A tryptophan lies among leucines and phenylalanines at this site on the target, a ketosteroid isomerase-related protein from Bacteroidota. The binder, a nanobody, reaches it with its CDR3 loop. Every structure and binding effect here is inferred by computation, not observed.

Target: MSTPSQLLQDYLRFVSEGKAQQAFELFAEDGAIELPYLNSIGAPHRWAGKETLQAFFKGFPASFPNFHFKDIVIHIETDTQAFGEYHAEATRNGQPYQQHYMGRLVAENGKIKLLREALDMSQVINTAPKAK

Starting binder: QVQLVESGGGLVQAGGSLRLSCAASGFTKPIFQMAWYRQAPGKEREWVAAIIVGIGHTRYADSVKGRFTISRDNAKNTVYLQMNSLKPEDTAVYYCNVATFGPALGFPEYWGQGTQVTVSA

Predicted starting complex, target first:
Amino acid sequence: MSTPSQLLQDYLRFVSEGKAQQAFELFAEDGAIELPYLNSIGAPHRWAGKETLQAFFKGFPASFPNFHFKDIVIHIETDTQAFGEYHAEATRNGQPYQQHYMGRLVAENGKIKLLREALDMSQVINTAPKAK
Amino acid sequence: QVQLVESGGGLVQAGGSLRLSCAASGFTKPIFQMAWYRQAPGKEREWVAAIIVGIGHTRYADSVKGRFTISRDNAKNTVYLQMNSLKPEDTAVYYCNVATFGPALGFPEYWGQGTQVTVSA
């Protein structure tokens, strides 16, 4: 049974490799991704359940060309949770996207029950659609 | 059905002012950003100004900073562009643009048909 840190590392790897289906399959049937600080700009900030998560991962490569995680450090692990810091790079709306995450993963029965990430909102705003 | 309707264009002398409006209707997903673009004859379309709807954050192209102001009516899905100290170089078709929140953190965009602004010397 995968540990919380193994689940986080596998998630980050599958997303970076463009393996959307494999990333999706790490989640429990009632699993969720949350990005709570997207709420500050009125954005959707929680994707929960099988159909919603499958659609999220299927669409992710188009929204984030060349997206990959790097500089991954897992700082804390318990029997049920992992906490890490990691960076990401991508191209977004024709612009460089440089992101810094803090992520908390909750595991249940060897699957991801919750992945909750804090991120730099200035990077989201600065790569909003504009000419060029 | 999504609709973006621009109004307020016209002919104005250099140094004058115009106020553009764009009424947005028919959106079923939350709007992330409303923006103005322009296209002069023979040139590529260029971004002019944008407002992030949820927080009111505004951004401007360098060529219009201090002269143009983007704003939004909180009670309406209507965005405005107040254009002051107009120059002949501001002559263009001005387009309203809306970006919504799409799947997987995408920002699908929608365009109006444009309104002509002509600034005479």

Numbering runs sequentially along each chain, not by an antibody scheme. Edits are always to the binder, and each round starts from the running best and is compared with it.

## Round 1: P103T and A104R

In CDR3, both old residues hydrogen-bond through their backbones to target S63, and A104 lies against target F56, G59 and F60. How does predicted affinity change?

Prediction: It falls sharply, and no reliable pose emerges. Arginine may be too large for alanine's place against the helix, though P103T could contribute.

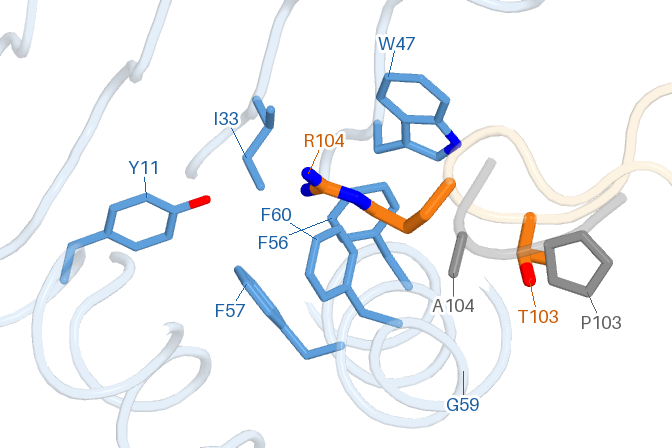
A104R and P103T overlaid on the earlier pose near target F56, G59 and F60, with old side chains gray, new ones orange and target residues blue. These views use one predicted model apiece and draw its polar contacts as dashes; the text goes by what most predictions agree on, which may be fewer bonds.

## Round 2: F101W and G106S

In CDR3, F101 rests on target G42, A43 and P44, and G106's backbone bonds to target S63. True or false: these edits strengthen predicted binding?

Prediction: True, and both carry forward. W101 covers target I41, A43, P44 and V124, while S106 only grazes S63. Binder I52 gains target I125, and binder F32 loses I41. The larger ring plausibly buries more nonpolar surface, but neither edit is tested alone.

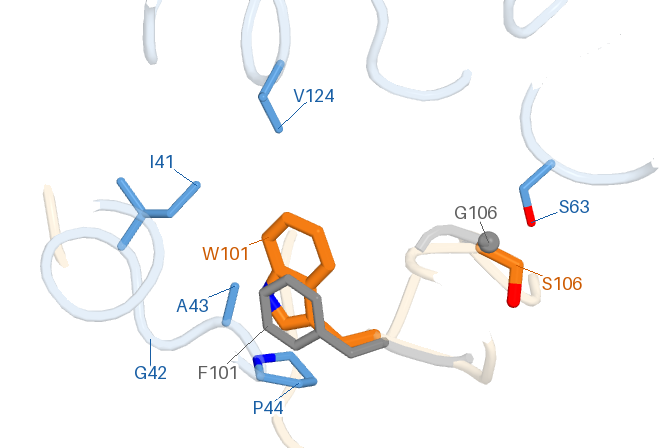
F101W and G106S with target I41, A43, P44, S63 and V124.

## Round 3: F32P

F32, in CDR1, touches target A128. Does the modelled variant hold on as well as before?

Prediction: No, far less well, with no dependable pose. Proline removes the aromatic ring and restricts the backbone, and either could unsettle CDR1.

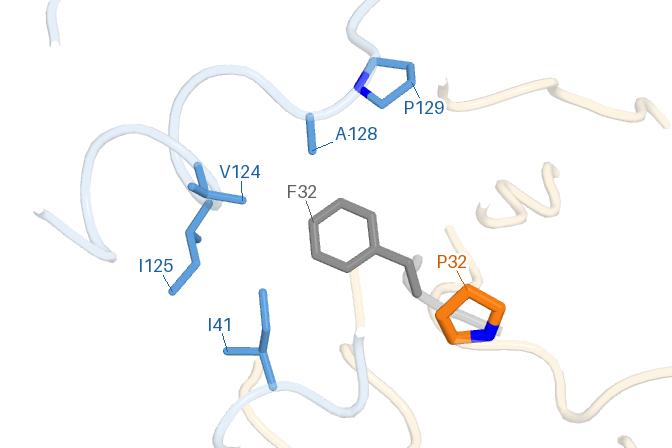
F32P near target A128 and P129.

## Round 4: F32W and L105F

F32 contacts target A128. CDR3's L105 nestles among target L38, W47 and F64, its backbone bonding to target R92. Do these edits make a weaker predicted binder?

Prediction: Yes, much weaker, and its placement is uncertain. Both side chains grow, so crowding at either position is possible.

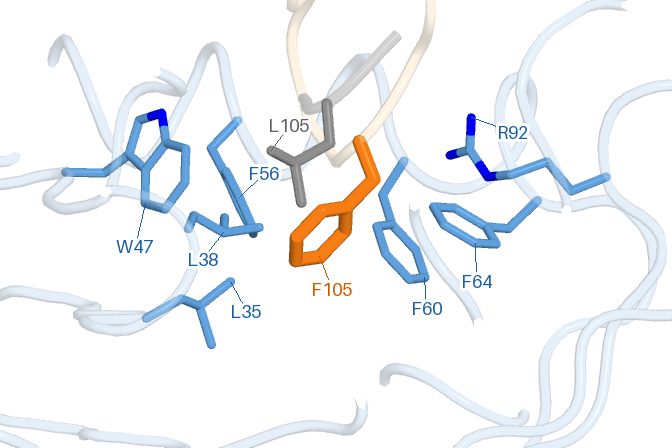
L105F among target L38, W47 and F64.

## Round 5: W101F and L105G

W101 covers target I41, A43, P44 and V124, and L105 meets target L38, W47 and F64. What is the net effect on computed binding?

Prediction: A large loss, without a trustworthy pose. The starting design binds with F101 in the model, so suspicion falls on glycine leaving the hydrophobic pocket empty.

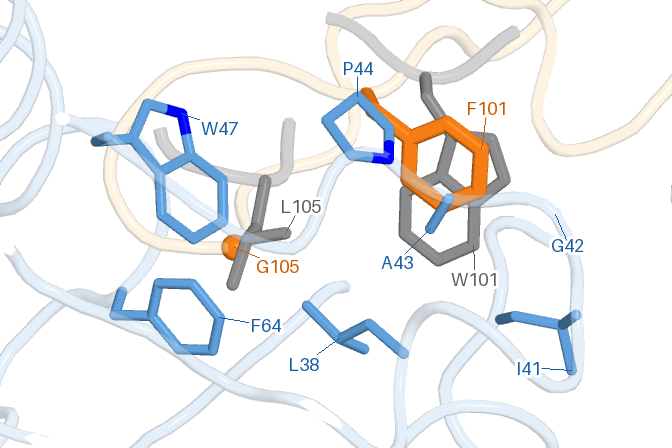
W101F and L105G with target L38, P44, W47 and F64.

## Round 6: I55L and R59L

In CDR2, I55 touches target I41, and R59 sits near the like-charged target K130. Which way does predicted affinity move?

Prediction: Steeply down. L55 still touches I41, and L59 makes no lasting contact. Removing a like charge might be expected to help, so the contacts leave this loss unexplained.

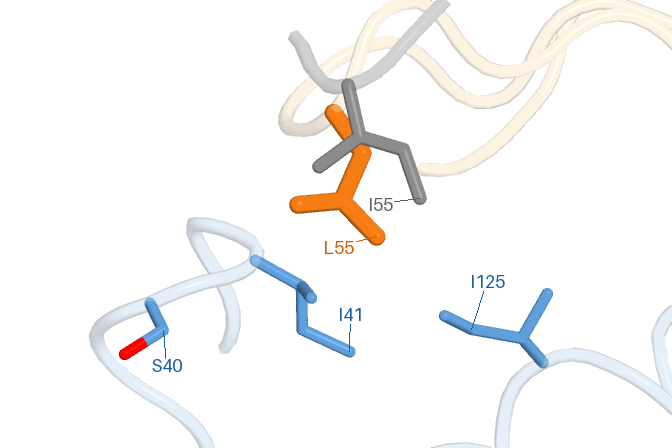
I55L beside target I41.

## Round 7: I52P and L105V

CDR2's I52 leans on target I125, and L105 occupies the pocket by target W47. True or false: predicted binding improves?

Prediction: False; it gets far weaker, with no settled pose. Valine may reach too little of the pocket, or proline may distort CDR2.

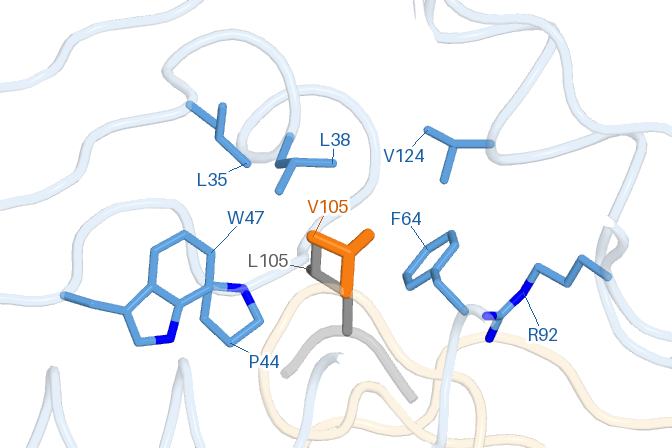
L105V near target L38, W47 and F64.

## Round 8: F32V and L105Y

F32 meets target A128, and L105 meets target L38, W47 and F64. Is the predicted hold as good as before?

Prediction: No, it is much poorer, and the model cannot place the binder reliably. Losing the CDR1 ring or enlarging the pocket residue could each be responsible.

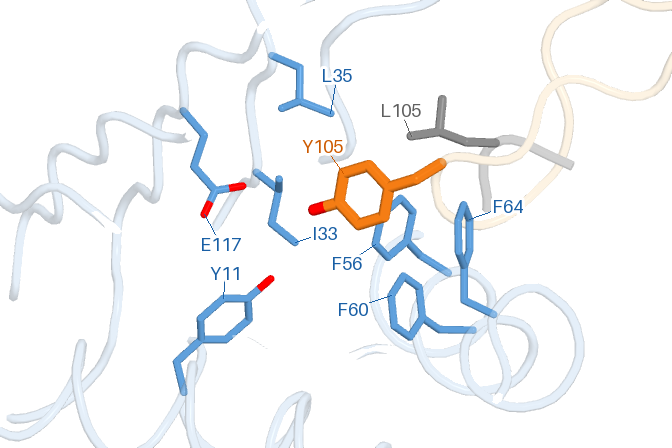
L105Y near target L35, F56, F60 and F64.

## Round 9: G54A

G54, in CDR2, has no lasting target contact. Does alanine weaken predicted binding?

Prediction: No, it strengthens it, and G54A carries forward. A54 touches target I41, and binder W101 picks up target G42. The added methyl probably helps by covering nonpolar surface, and may also steady the loop.

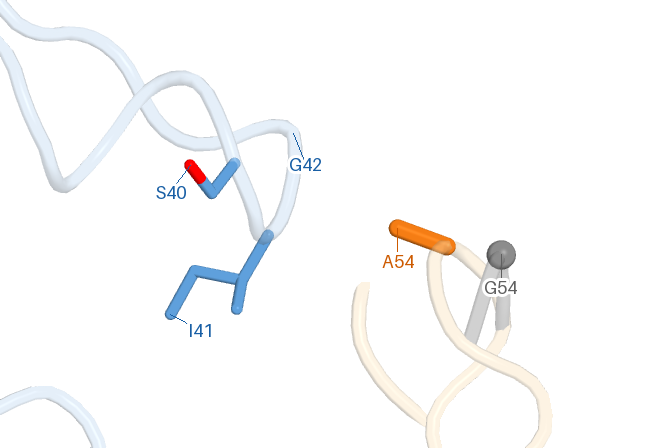
G54A beside target I41 and G42.

## Round 10: A104P and E109N

In CDR3, A104 touches target F56 and G59 and bonds through its backbone to target S63, while E109 rests on target P129. What is the net predicted effect?

Prediction: A heavy loss, with no credible pose. Proline lacks a backbone NH and could disrupt the fit against the helix, though E109N may share the blame.

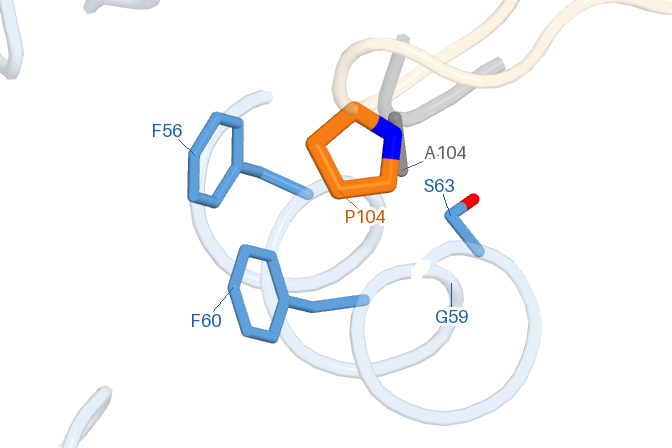
A104P against target F56, G59, F60 and S63.

## Round 11: A54K and F107N

A54 touches target I41, and CDR3's F107 lies against target R92, A128 and P129. What happens to predicted affinity?

Prediction: It rises greatly, and both edits carry forward. K54 spans target I41 and G42. N107 hydrogen-bonds to target R92 and N93 while still touching P129, which binder F32 now also reaches. Binder W101 loses G42, and the backbone bonds from P103 to S63 and L105 to R92 disappear. An amide may suit this polar edge better than a ring, but lysine's longer reach could also matter.

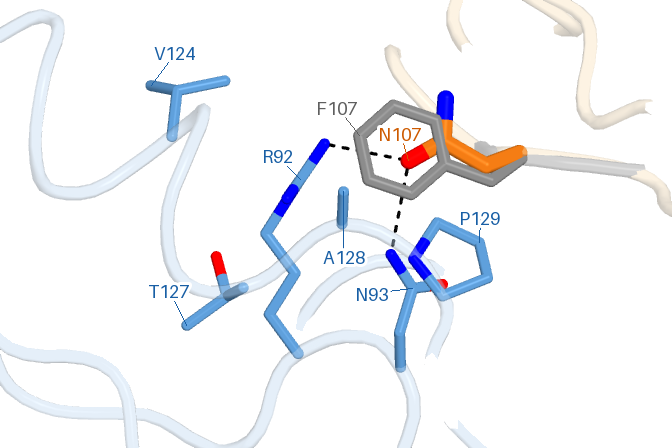
F107N with target R92, N93 and P129.

## Round 12: F32Y

F32 now contacts target A128 and P129. True or false: tyrosine strengthens predicted binding?

Prediction: False; binding gets weaker. Y32 keeps both contacts, adds target I41 and bonds to the backbone of target V124, but binder I52 loses target I125. Accommodating the hydroxyl may cost more than its bond repays.

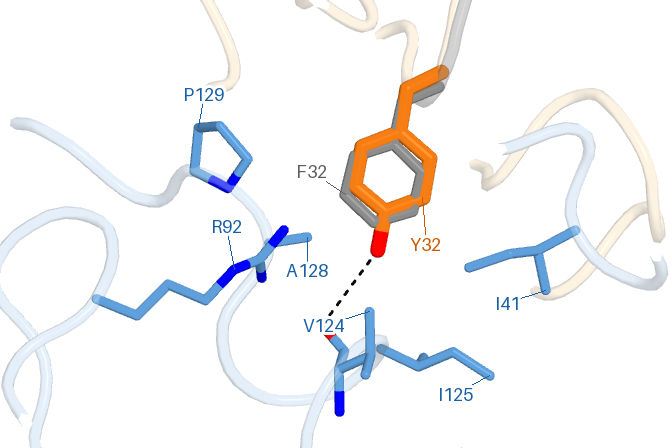
F32Y among target I41, V124, A128 and P129.

## Round 13: P103L

P103 only brushes target S63. Is the variant expected to hold on equally well?

Prediction: Yes, about as well, so the running best stays. L103 touches target A55 and restores a backbone bond to S63, gains perhaps offset by losing proline's rigidity.

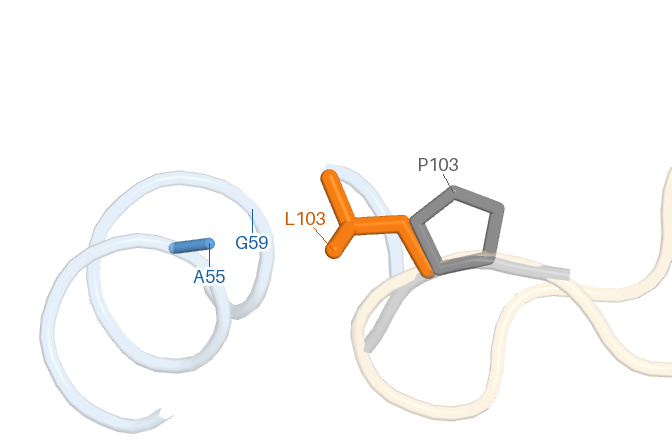
P103L near target A55 and G59.

## Round 14: P30Y and I52M

CDR1's P30 skims target G42, and I52 leans on target I125. Do these edits make a weaker predicted binder?

Prediction: Yes, weaker. Y30 still only skims G42, while M52 touches I125 and target A128. The contacts do not explain the decline, though both replacements are more flexible.

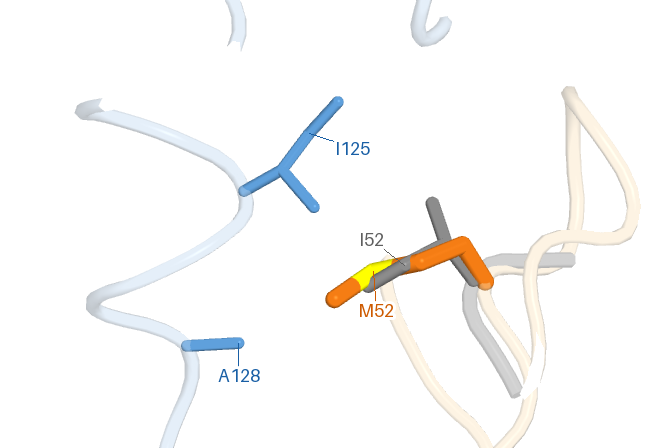
I52M beside target I125 and A128.

## Round 15: I52L and L105Y

I52 meets target I125, and L105 meets target L38, W47 and F64. What is the net effect on modelled binding?

Prediction: A net loss. L52 keeps I125, and Y105 keeps the pocket, adding target L35 and a backbone bond to R92. Binder W101 gains contacts with target G42 and V124. However, binder A104 loses G59 and its S63 bond, and binder Y37 loses its bond to target A131. Tyrosine apparently fits by shifting its neighbours, though I52L may contribute.

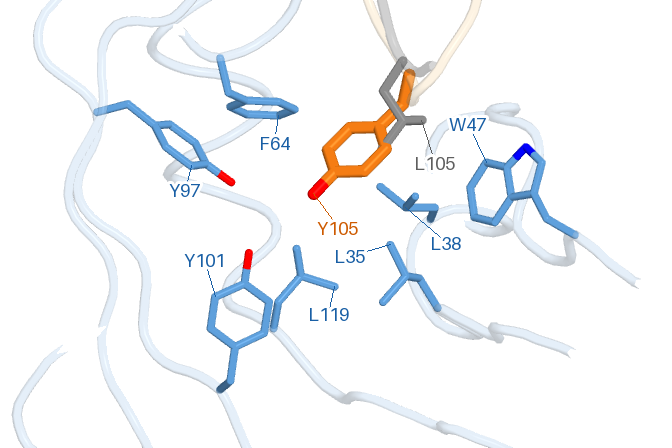
L105Y among target L35, L38, W47 and F64.

## Round 16: Q33Y

CDR1's Q33 hydrogen-bonds to the backbone of target P129. How does predicted affinity respond?

Prediction: It falls. Y33 keeps that bond and lies against target A128 and P129, and binder P103 regains its S63 bond. Yet binder F32, W47 and A104 lose target P129, K130 and F56, respectively, suggesting that the ring displaces existing packing.

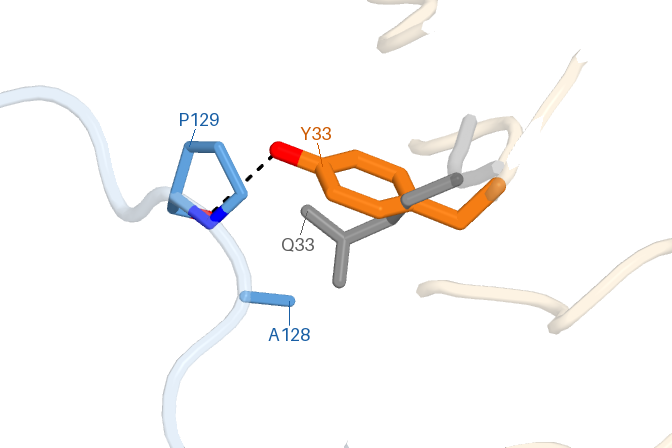
Q33Y beside target A128 and P129.

## What the predictions favor

The best design comes from round 11. With G54K, F101W, G106S and F107N, it has a confidently modelled interface and far better predicted binding than the start.

Final binder: QVQLVESGGGLVQAGGSLRLSCAASGFTKPIFQMAWYRQAPGKEREWVAAIIVKIGHTRYADSVKGRFTISRDNAKNTVYLQMNSLKPEDTAVYYCNVATWGPALSNPEYWGQGTQVTVSA

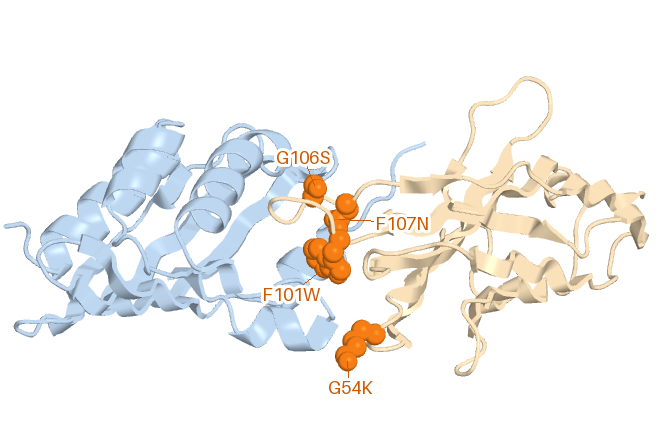
The final complex, target pale blue and binder pale orange, with side chains that differ from the start as orange spheres.

In CDR3, the predictions favor leucine at 105 for the pocket of target L38, W47 and F64, and a small residue at 104 against the helix, with backbone bonds to target S63. They favor a broad aromatic at 101 over target I41, A43 and P44, and a polar amide at 107 for target R92 and N93. All these preferences rest on paired edits.

In CDR2, a side chain at 54 that reaches target I41 beats glycine, while isoleucines at 52 and 55 cover target I125 and I41. Along the target's tail, the predictions favor keeping binder F32 and Q33 at A128 and P129, with framework Y37 and W47 on K130 and A131, and framework E44 forming a salt bridge to K132.

Position 103 tolerates leucine, but the predictions discourage replacing F32, enlarging Q33, resizing L105 or introducing proline at the contacts tested. Above all, they argue against bulk that gains new contacts at the expense of existing ones.